# Substitutions in a minibinder against a hemerythrin-like protein

The target is a hemerythrin-like domain-containing protein from Nitrosomonadales. Its site is a mostly helical surface with an adjoining loop, where aliphatic and aromatic side chains lie among histidines and charged residues.

Target sequence: MRLQWSDSLSIGNAQMDSDHRNLLGIMSTVEHALRSGNGQILSQTFQRLVDGVGIHFANEERLAKTIDLPFDNHRKMNLYLQQELEHMRIELDAKNGVWSDGAIEHFSHCLKNWMAAHIGRDERLLKPALTAQPYDLKP

Starting minibinder, 68 residues: MTIEEIFEEHLEKLEKLSPKLSSEFYSKAKKELNSIYDKFLKHPDEFSEELFSLKVTRFLIKVYRATN

Here is the predicted structure of the unmutated complex.
Amino acid sequence: MRLQWSDSLSIGNAQMDSDHRNLLGIMSTVEHALRSGNGQILSQTFQRLVDGVGIHFANEERLAKTIDLPFDNHRKMNLYLQQELEHMRIELDAKNGVWSDGAIEHFSHCLKNWMAAHIGRDERLLKPALTAQPYDLKP
Amino acid sequence: MTIEEIFEEHLEKLEKLSPKLSSEFYSKAKKELNSIYDKFLKHPDEFSEELFSLKVTRFLIKVYRATN
Repeated sequence: MRLQWSDSLSIGNAQMDSDHRNLLGIMSTVEHALRSGNGQILSQTFQRLVDGVGIHFANEERLAKTIDLPFDNHRKMNLYLQQELEHMRIELDAKNGVWSDGAIEHFSHCLKNWMAAHIGRDERLLKPALTAQPYDLKP
Repeated sequence: MTIEEIFEEHLEKLEKLSPKLSSEFYSKAKKELNSIYDKFLKHPDEFSEELFSLKVTRFLIKVYRATN
């Protein structure tokens, strides 16, 4: 997965697509900061990512309540994703931005894996409900 | 990728890093990686490959930290 928005990632909801586009942008800045070797910039941009994920997951829950979609299982997976992201933040802070090339490539892969897991899950669980509900404004 | 293929890929990465690790850390890391794999094999669900991949990929960050 590239850290770049494309229309193929759409799940048919303007707020969710906007959130995903924003998160991909922040992840791209995290990856750039990681490669620059500047620990303060990396820490700042990763905190923006953590904060943005929290807002997005809250938006997901509000959407689910609006369309009366059961959300307990999705919430459990969101918590898992947030915990994994927080662990990445802690580990990345440990070296003040000084990582080997091999480590940098691996961390870039971790960010892409995280986002792919999240978007793929939304596509499988949220998108069908959004297209099947009377409040989905698609044709 | 299957869970087995993901596990073998990450075990290979751990083995390639082992010369840069203490024996004690390597032994514990290998044990932990096998434990993660065993847990996911025993408790499959619809997202097992994705969740396993995320967990083991994140686990290797800790290994890379120990080499630097």

All structures and binding outcomes here are computed predictions, and none is measured. Each mutant is made from the running best, initially the starting design, and compared with it.

## Along binder helix 3 and its flanking loops

The first mutant changes asparagine 68 to leucine at the binder's C-terminus, where Asn68 only grazes target Lys95. Predicted affinity declines sharply, and the model cannot place the binder reliably. So slight an original contact does not explain the loss.

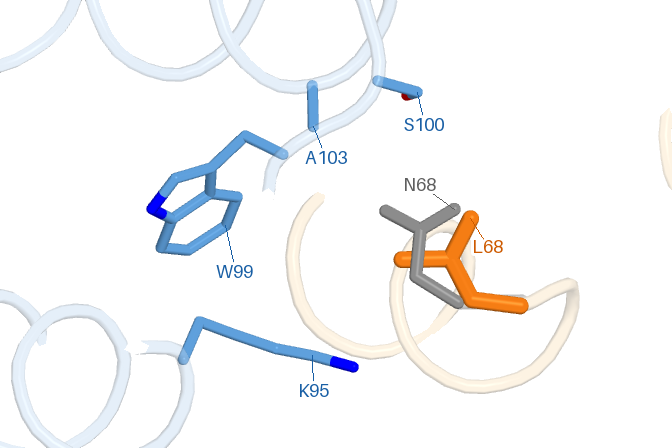
Asparagine 68 to leucine, with the old side chain gray, the new one orange, and target Lys95, Trp99, Ser100 and Ala103 blue. In every panel, a dashed line is a polar contact in that particular model; a bond that most other predictions lack is treated as absent in the text.

Leucine 54 to lysine replaces a helix 3 residue that rests against target Glu84 and Trp114. In this model, it appears to leave the binder much worse at binding. No dependable pose emerges. Lysine could in principle pair with target Glu84, but burying a charge beside the tryptophan probably costs more.

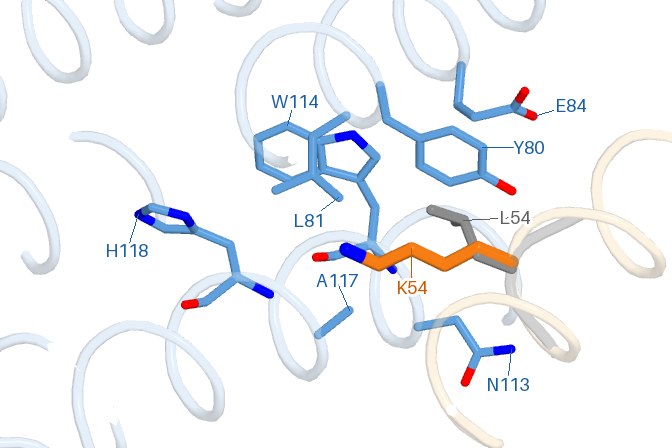
Leucine 54 to lysine, overlaid on the earlier pose, with target Leu81, Glu84 and Trp114.

Leucine 60 to proline alters a helix 3 residue that touches target His106. This mutant is predicted to be a far worse binder than the running best, and its placement is uncertain. Proline lacks the backbone NH that a helix uses for hydrogen bonding, so it may distort helix 3.

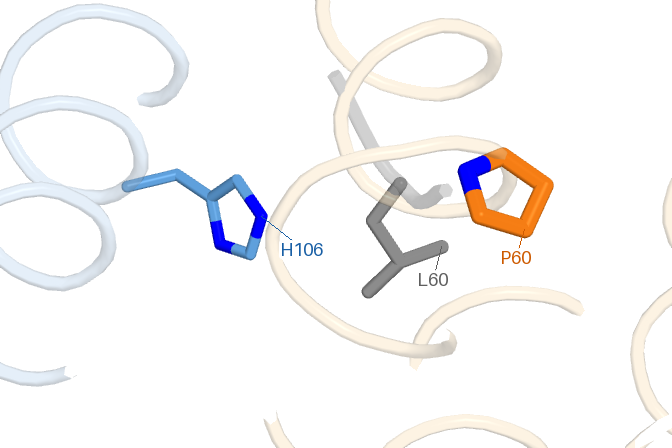
Leucine 60 to proline, overlaid on the earlier pose, with target His106.

Tyrosine 64 to methionine replaces a ring late in helix 3 that lies against target Gly102, Ala103 and His106. Carrying it, the binder is expected to bind far worse than the running best. Its new contacts are unresolved, but a flat ring plausibly covers the small glycine and alanine better than a flexible chain does.

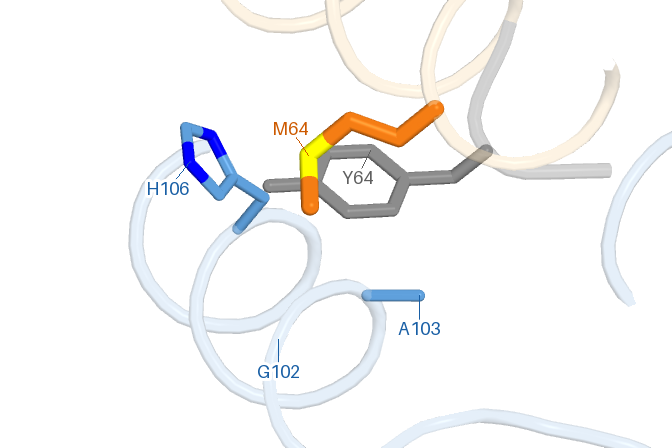
Tyrosine 64 to methionine, with target Gly102, Ala103 and His106.

The next mutant combines phenylalanine 47 to tyrosine, lysine 62 to asparagine and tyrosine 64 to asparagine. Binder Phe47, in a loop, contacts target Arg121, Arg124 and Leu125, while binder Lys62 brushes target Glu91 and binder Tyr64 covers the patch just described. Given these substitutions, the binder will likely bind much worse, according to the model. It finds no convincing pose. Losing the ring at 64 fits the previous result, although no substitution is isolated here.

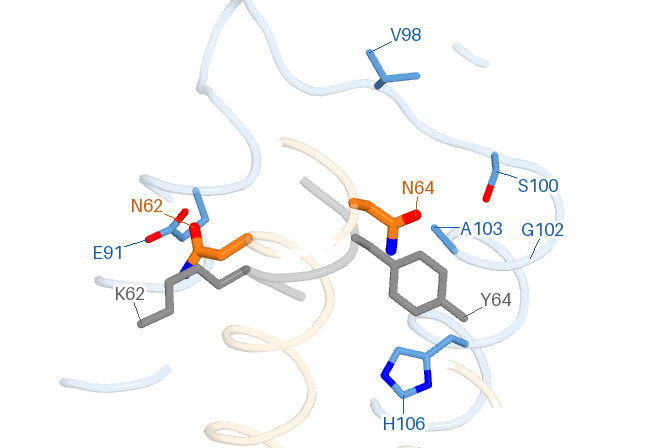
Tyrosine 64 to asparagine and lysine 62 to asparagine, with target Glu91, Gly102, Ala103 and His106.

## Around target Glu84 and Met88

Arginine 58 to glutamine changes the middle of helix 3, where Arg58 forms a salt bridge with target Glu84 and leans on target His87 and Met88. For this mutant, computed affinity declines. The pose is uncertain, but glutamine presumably gives up the charge pair without adding useful nonpolar surface.

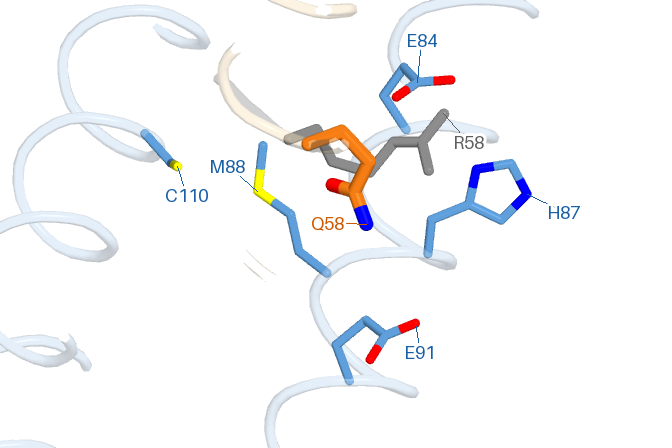
Arginine 58 to glutamine, with target Glu84, His87, Met88 and Glu91.

Arginine 58 to leucine replaces the same salt-bridging residue. In this model, it appears to leave the binder better at binding, and the mutant becomes the running best. Binder Leu58 sits against target His87, Met88 and Glu91. Since glutamine also removes the charge, the gain probably comes from fitting a compact hydrophobic group beside the methionine. Neighbouring contacts shift too, with binder Leu54 and Ile61 now reaching target Met88.

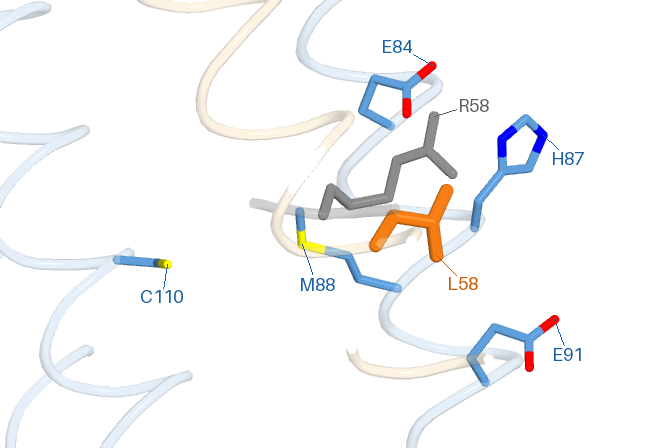
Arginine 58 to leucine, with target Glu84, His87, Met88 and Glu91.

Leucine 51 to phenylalanine enlarges a residue early in helix 3 that nestles among target Met77, Tyr80, Leu81 and Glu84. The mutant is modelled as a much worse binder than the running best. No reliable complex results, which suggests that this spot cannot accommodate a rigid ring.

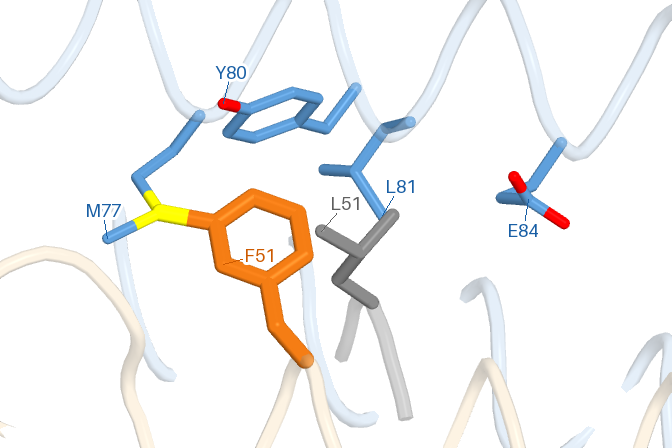
Leucine 51 to phenylalanine, with target Met77, Tyr80, Leu81 and Glu84.

Leucine 54 to valine shortens a side chain that now contacts target Leu81, Glu84, Leu85, Met88 and Trp114. With valine, the binder is predicted to bind far worse than the running best. Val54 touches target Glu84, Asn113 and Trp114 but misses the leucines and methionine, and binder Thr57 loses target Phe107. Valine seems too short to reach the hydrophobic floor of the site, and it also favors helices less.

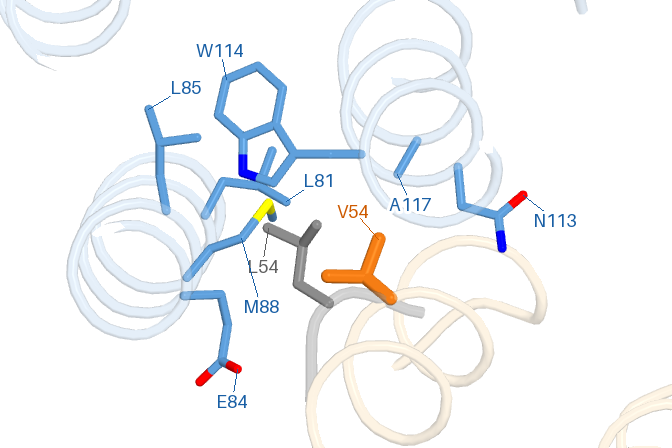
Leucine 54 to valine, with target Leu81, Glu84, Leu85, Met88 and Trp114.

Leucine 54 to phenylalanine puts a larger group among the same neighbours. If the binder is given this ring, it is expected to bind much worse. Phe54 meets target Glu84, Cys110, Asn113 and Trp114, again missing Leu81, Leu85 and Met88. The interface rearranges: among other shifts, binder Lys55 gains a hydrogen bond to target Tyr80, while binder Glu50 loses one to target Trp114. Together with lysine and valine, this suggests that position 54 needs leucine's shape as well as its hydrophobicity.

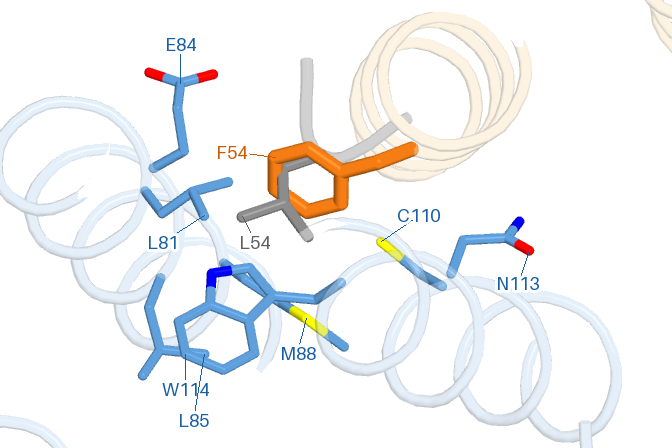
Leucine 54 to phenylalanine, with target Leu81, Glu84, Met88, Cys110 and Trp114.

## Near target His118 and Arg121

One mutant joins glutamate 46 to isoleucine, glutamate 50 to lysine and leucine 60 to aspartate. The binder's loop residue Glu46 skims target Met77, and its Leu60 touches target His106. Binder Glu50, early in helix 3, lies against target Leu81 and Ala117, hydrogen bonds to Trp114 and His118, and forms a salt bridge with Arg121. Predicted affinity falls steeply, leaving no trustworthy pose. Charge reversal beside the arginine is a plausible cause, but the other substitutions may contribute.

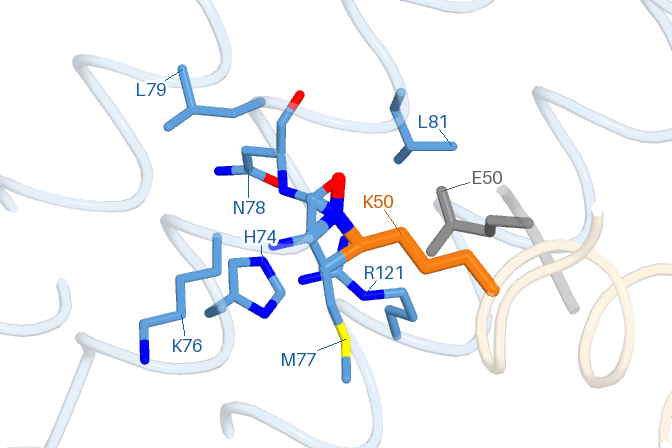
Glutamate 50 to lysine, with target Met77, Leu81 and Arg121.

Another combines glutamate 50 to aspartate, leucine 51 to glutamate and lysine 62 to valine. In the binder, Glu50 holds that polar network, Leu51 sits by target Met77, Tyr80 and Leu81, and Lys62 rests on target Glu91. In this model, the set appears to weaken binding greatly, and the placement is unresolved. Aspartate may fall short of its partners, and the new glutamate may suit its largely nonpolar surroundings poorly, but these effects cannot be separated.

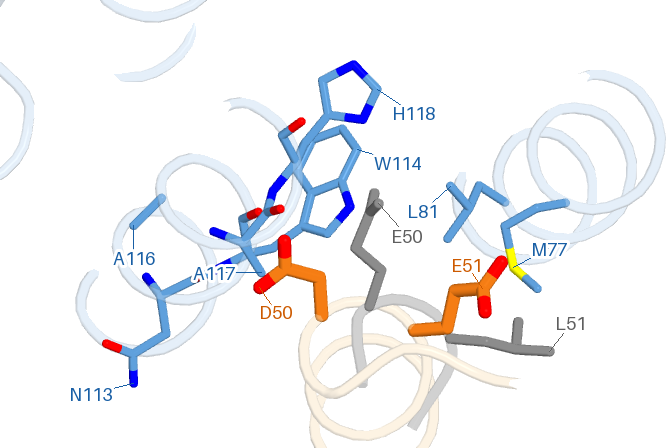
Glutamate 50 to aspartate and leucine 51 to glutamate, overlaid on the earlier pose, with target Met77, Leu81, Trp114 and His118.

## From target Glu91 to His109

Arginine 65 to lysine changes a residue late in helix 3 that forms a salt bridge with target Glu91 and touches target Lys95 and Trp99. This mutant is predicted to be a better binder than the running best and takes its place. Binder Lys65 keeps the salt bridge and the contact with target Lys95, and adds a hydrogen bond to the backbone of target Glu91. Its compact amino group may engage that residue's side chain and backbone together more easily.

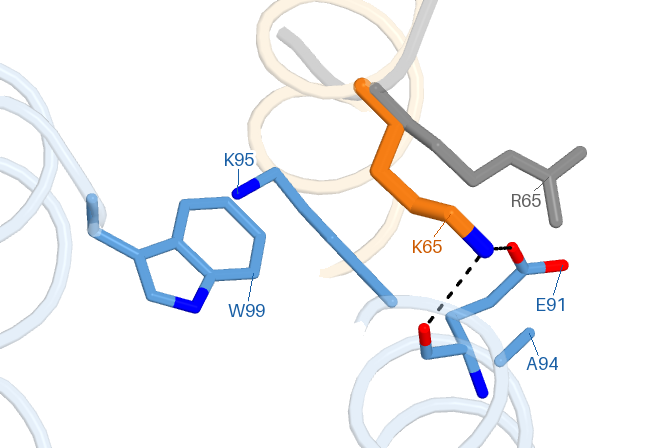
Arginine 65 to lysine, with target Glu91, Ala94, Lys95 and Trp99.

Glutamate 9 to lysine comes with lysine 55 to arginine and leucine 60 to valine. Binder Glu9, in helix 1, touches target His106 and hydrogen bonds to target His109. Binder Lys55 pairs with target Glu84, and binder Leu60 also meets target His106. Carrying all three, the binder is computed to bind far worse than the running best, with no dependable pose. A lost hydrogen bond or a β-branched residue in helix 3 could be responsible, though neither is tested alone.

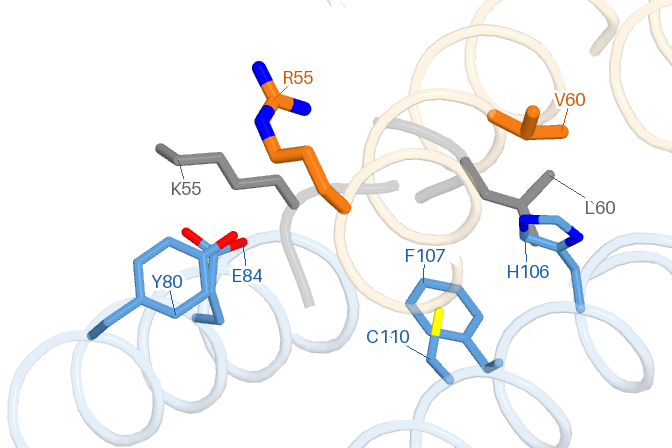
Leucine 60 to valine and lysine 55 to arginine, with target Tyr80, Glu84, His106 and Phe107.

Lysine 13 to glutamate comes with glutamate 46 to aspartate and phenylalanine 59 to leucine. Binder Lys13, in helix 1, touches target His106, binder Glu46 grazes target Met77, and binder Phe59, in helix 3, makes no persistent target contact. Given this set, the binder is expected to bind better, and all three are carried forward. Glu13 still touches target His106, while Asp46 and Leu59 have no lasting contact with the target. The contacts do not explain the gain or single out a substitution.

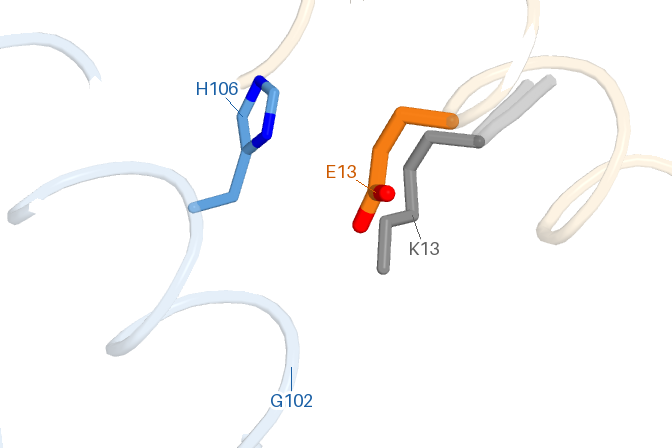
Lysine 13 to glutamate, with target Gly102 and His106.

Isoleucine 61 to tyrosine alters a helix 3 residue tucked against target Met88, Leu92 and Phe107. For this mutant, modelled affinity drops sharply. The binder cannot be placed with confidence, probably because a bulky ring with a polar tip fits this hydrophobic pocket poorly.

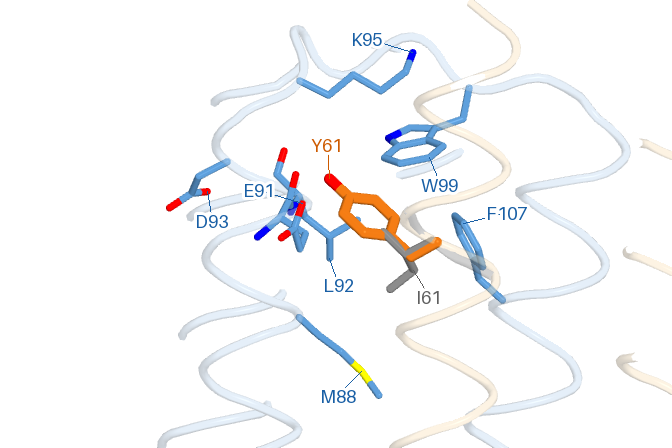
Isoleucine 61 to tyrosine, overlaid on the earlier pose, with target Met88, Leu92, Trp99 and Phe107.

Isoleucine 6 to leucine is combined with leucine 58 to arginine and isoleucine 61 to leucine. In the binder, Ile6 in helix 1 has no stable target contact, Leu58 meets target His87, Met88 and Glu91, and Ile61 fills the pocket just described. In this model, the set appears to leave binding about unchanged, so the running best stays. Binder Arg58 regains its salt bridge to target Glu84, and binder Leu61 keeps the pocket contacts while adding target Glu91 and Trp99. That extra packing may offset the return to arginine, but the mutant does not isolate it.

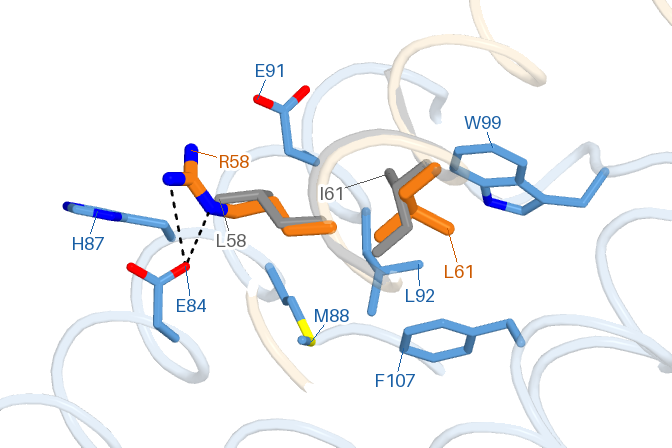
Isoleucine 61 to leucine and leucine 58 to arginine, with target Glu84, Met88, Leu92, Trp99 and Phe107.

## The whole interface

The overall best design carries lysine 13 to glutamate, glutamate 46 to aspartate, arginine 58 to leucine, phenylalanine 59 to leucine and arginine 65 to lysine. It is predicted to bind far better than the start, with a confidently modelled interface.

Final sequence: MTIEEIFEEHLEELEKLSPKLSSEFYSKAKKELNSIYDKFLKHPDDFSEELFSLKVTLLLIKVYKATN

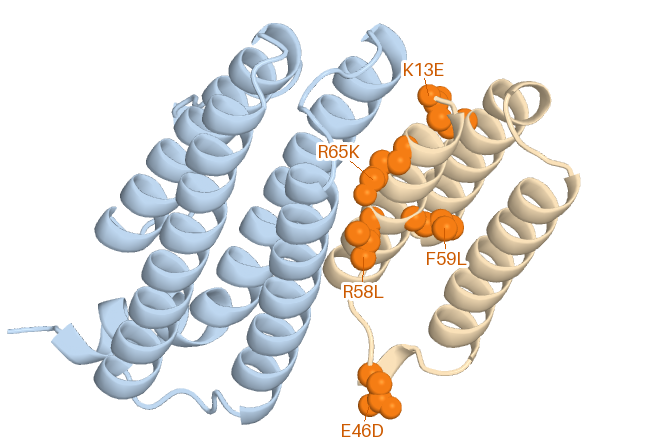
The final complex, with the target pale blue, the binder pale orange, and side chains that differ from the start as orange spheres.

The predictions favor a helix that lays a stripe of medium-sized aliphatic side chains along the target. Binder Leu51, Leu54, Leu58 and Ile61 cover the surface from target Met77 and Leu81 through Met88 to Leu92 and Phe107, and leucine may also serve at 61. Beside them, binder Tyr64 supplies a ring over target Gly102, Ala103 and His106.

Around this core, the favored design pairs opposite charges: binder Glu50 with target Arg121, binder Lys55 with target Glu84, and binder Lys65 with target Glu91. Lysine is preferred over arginine at 65, whereas positions 50 and 55 are varied only in combinations. Binder Glu9, His10, Glu13 and Leu60 cover target His106 and His109.

The predictions argue against larger rings at binder positions 51, 54 and 61, a shorter or charged side chain at 54, glutamine at 58, proline at 60 and loss of the ring at 64. They also disfavor leucine at 68, for reasons the contacts leave open.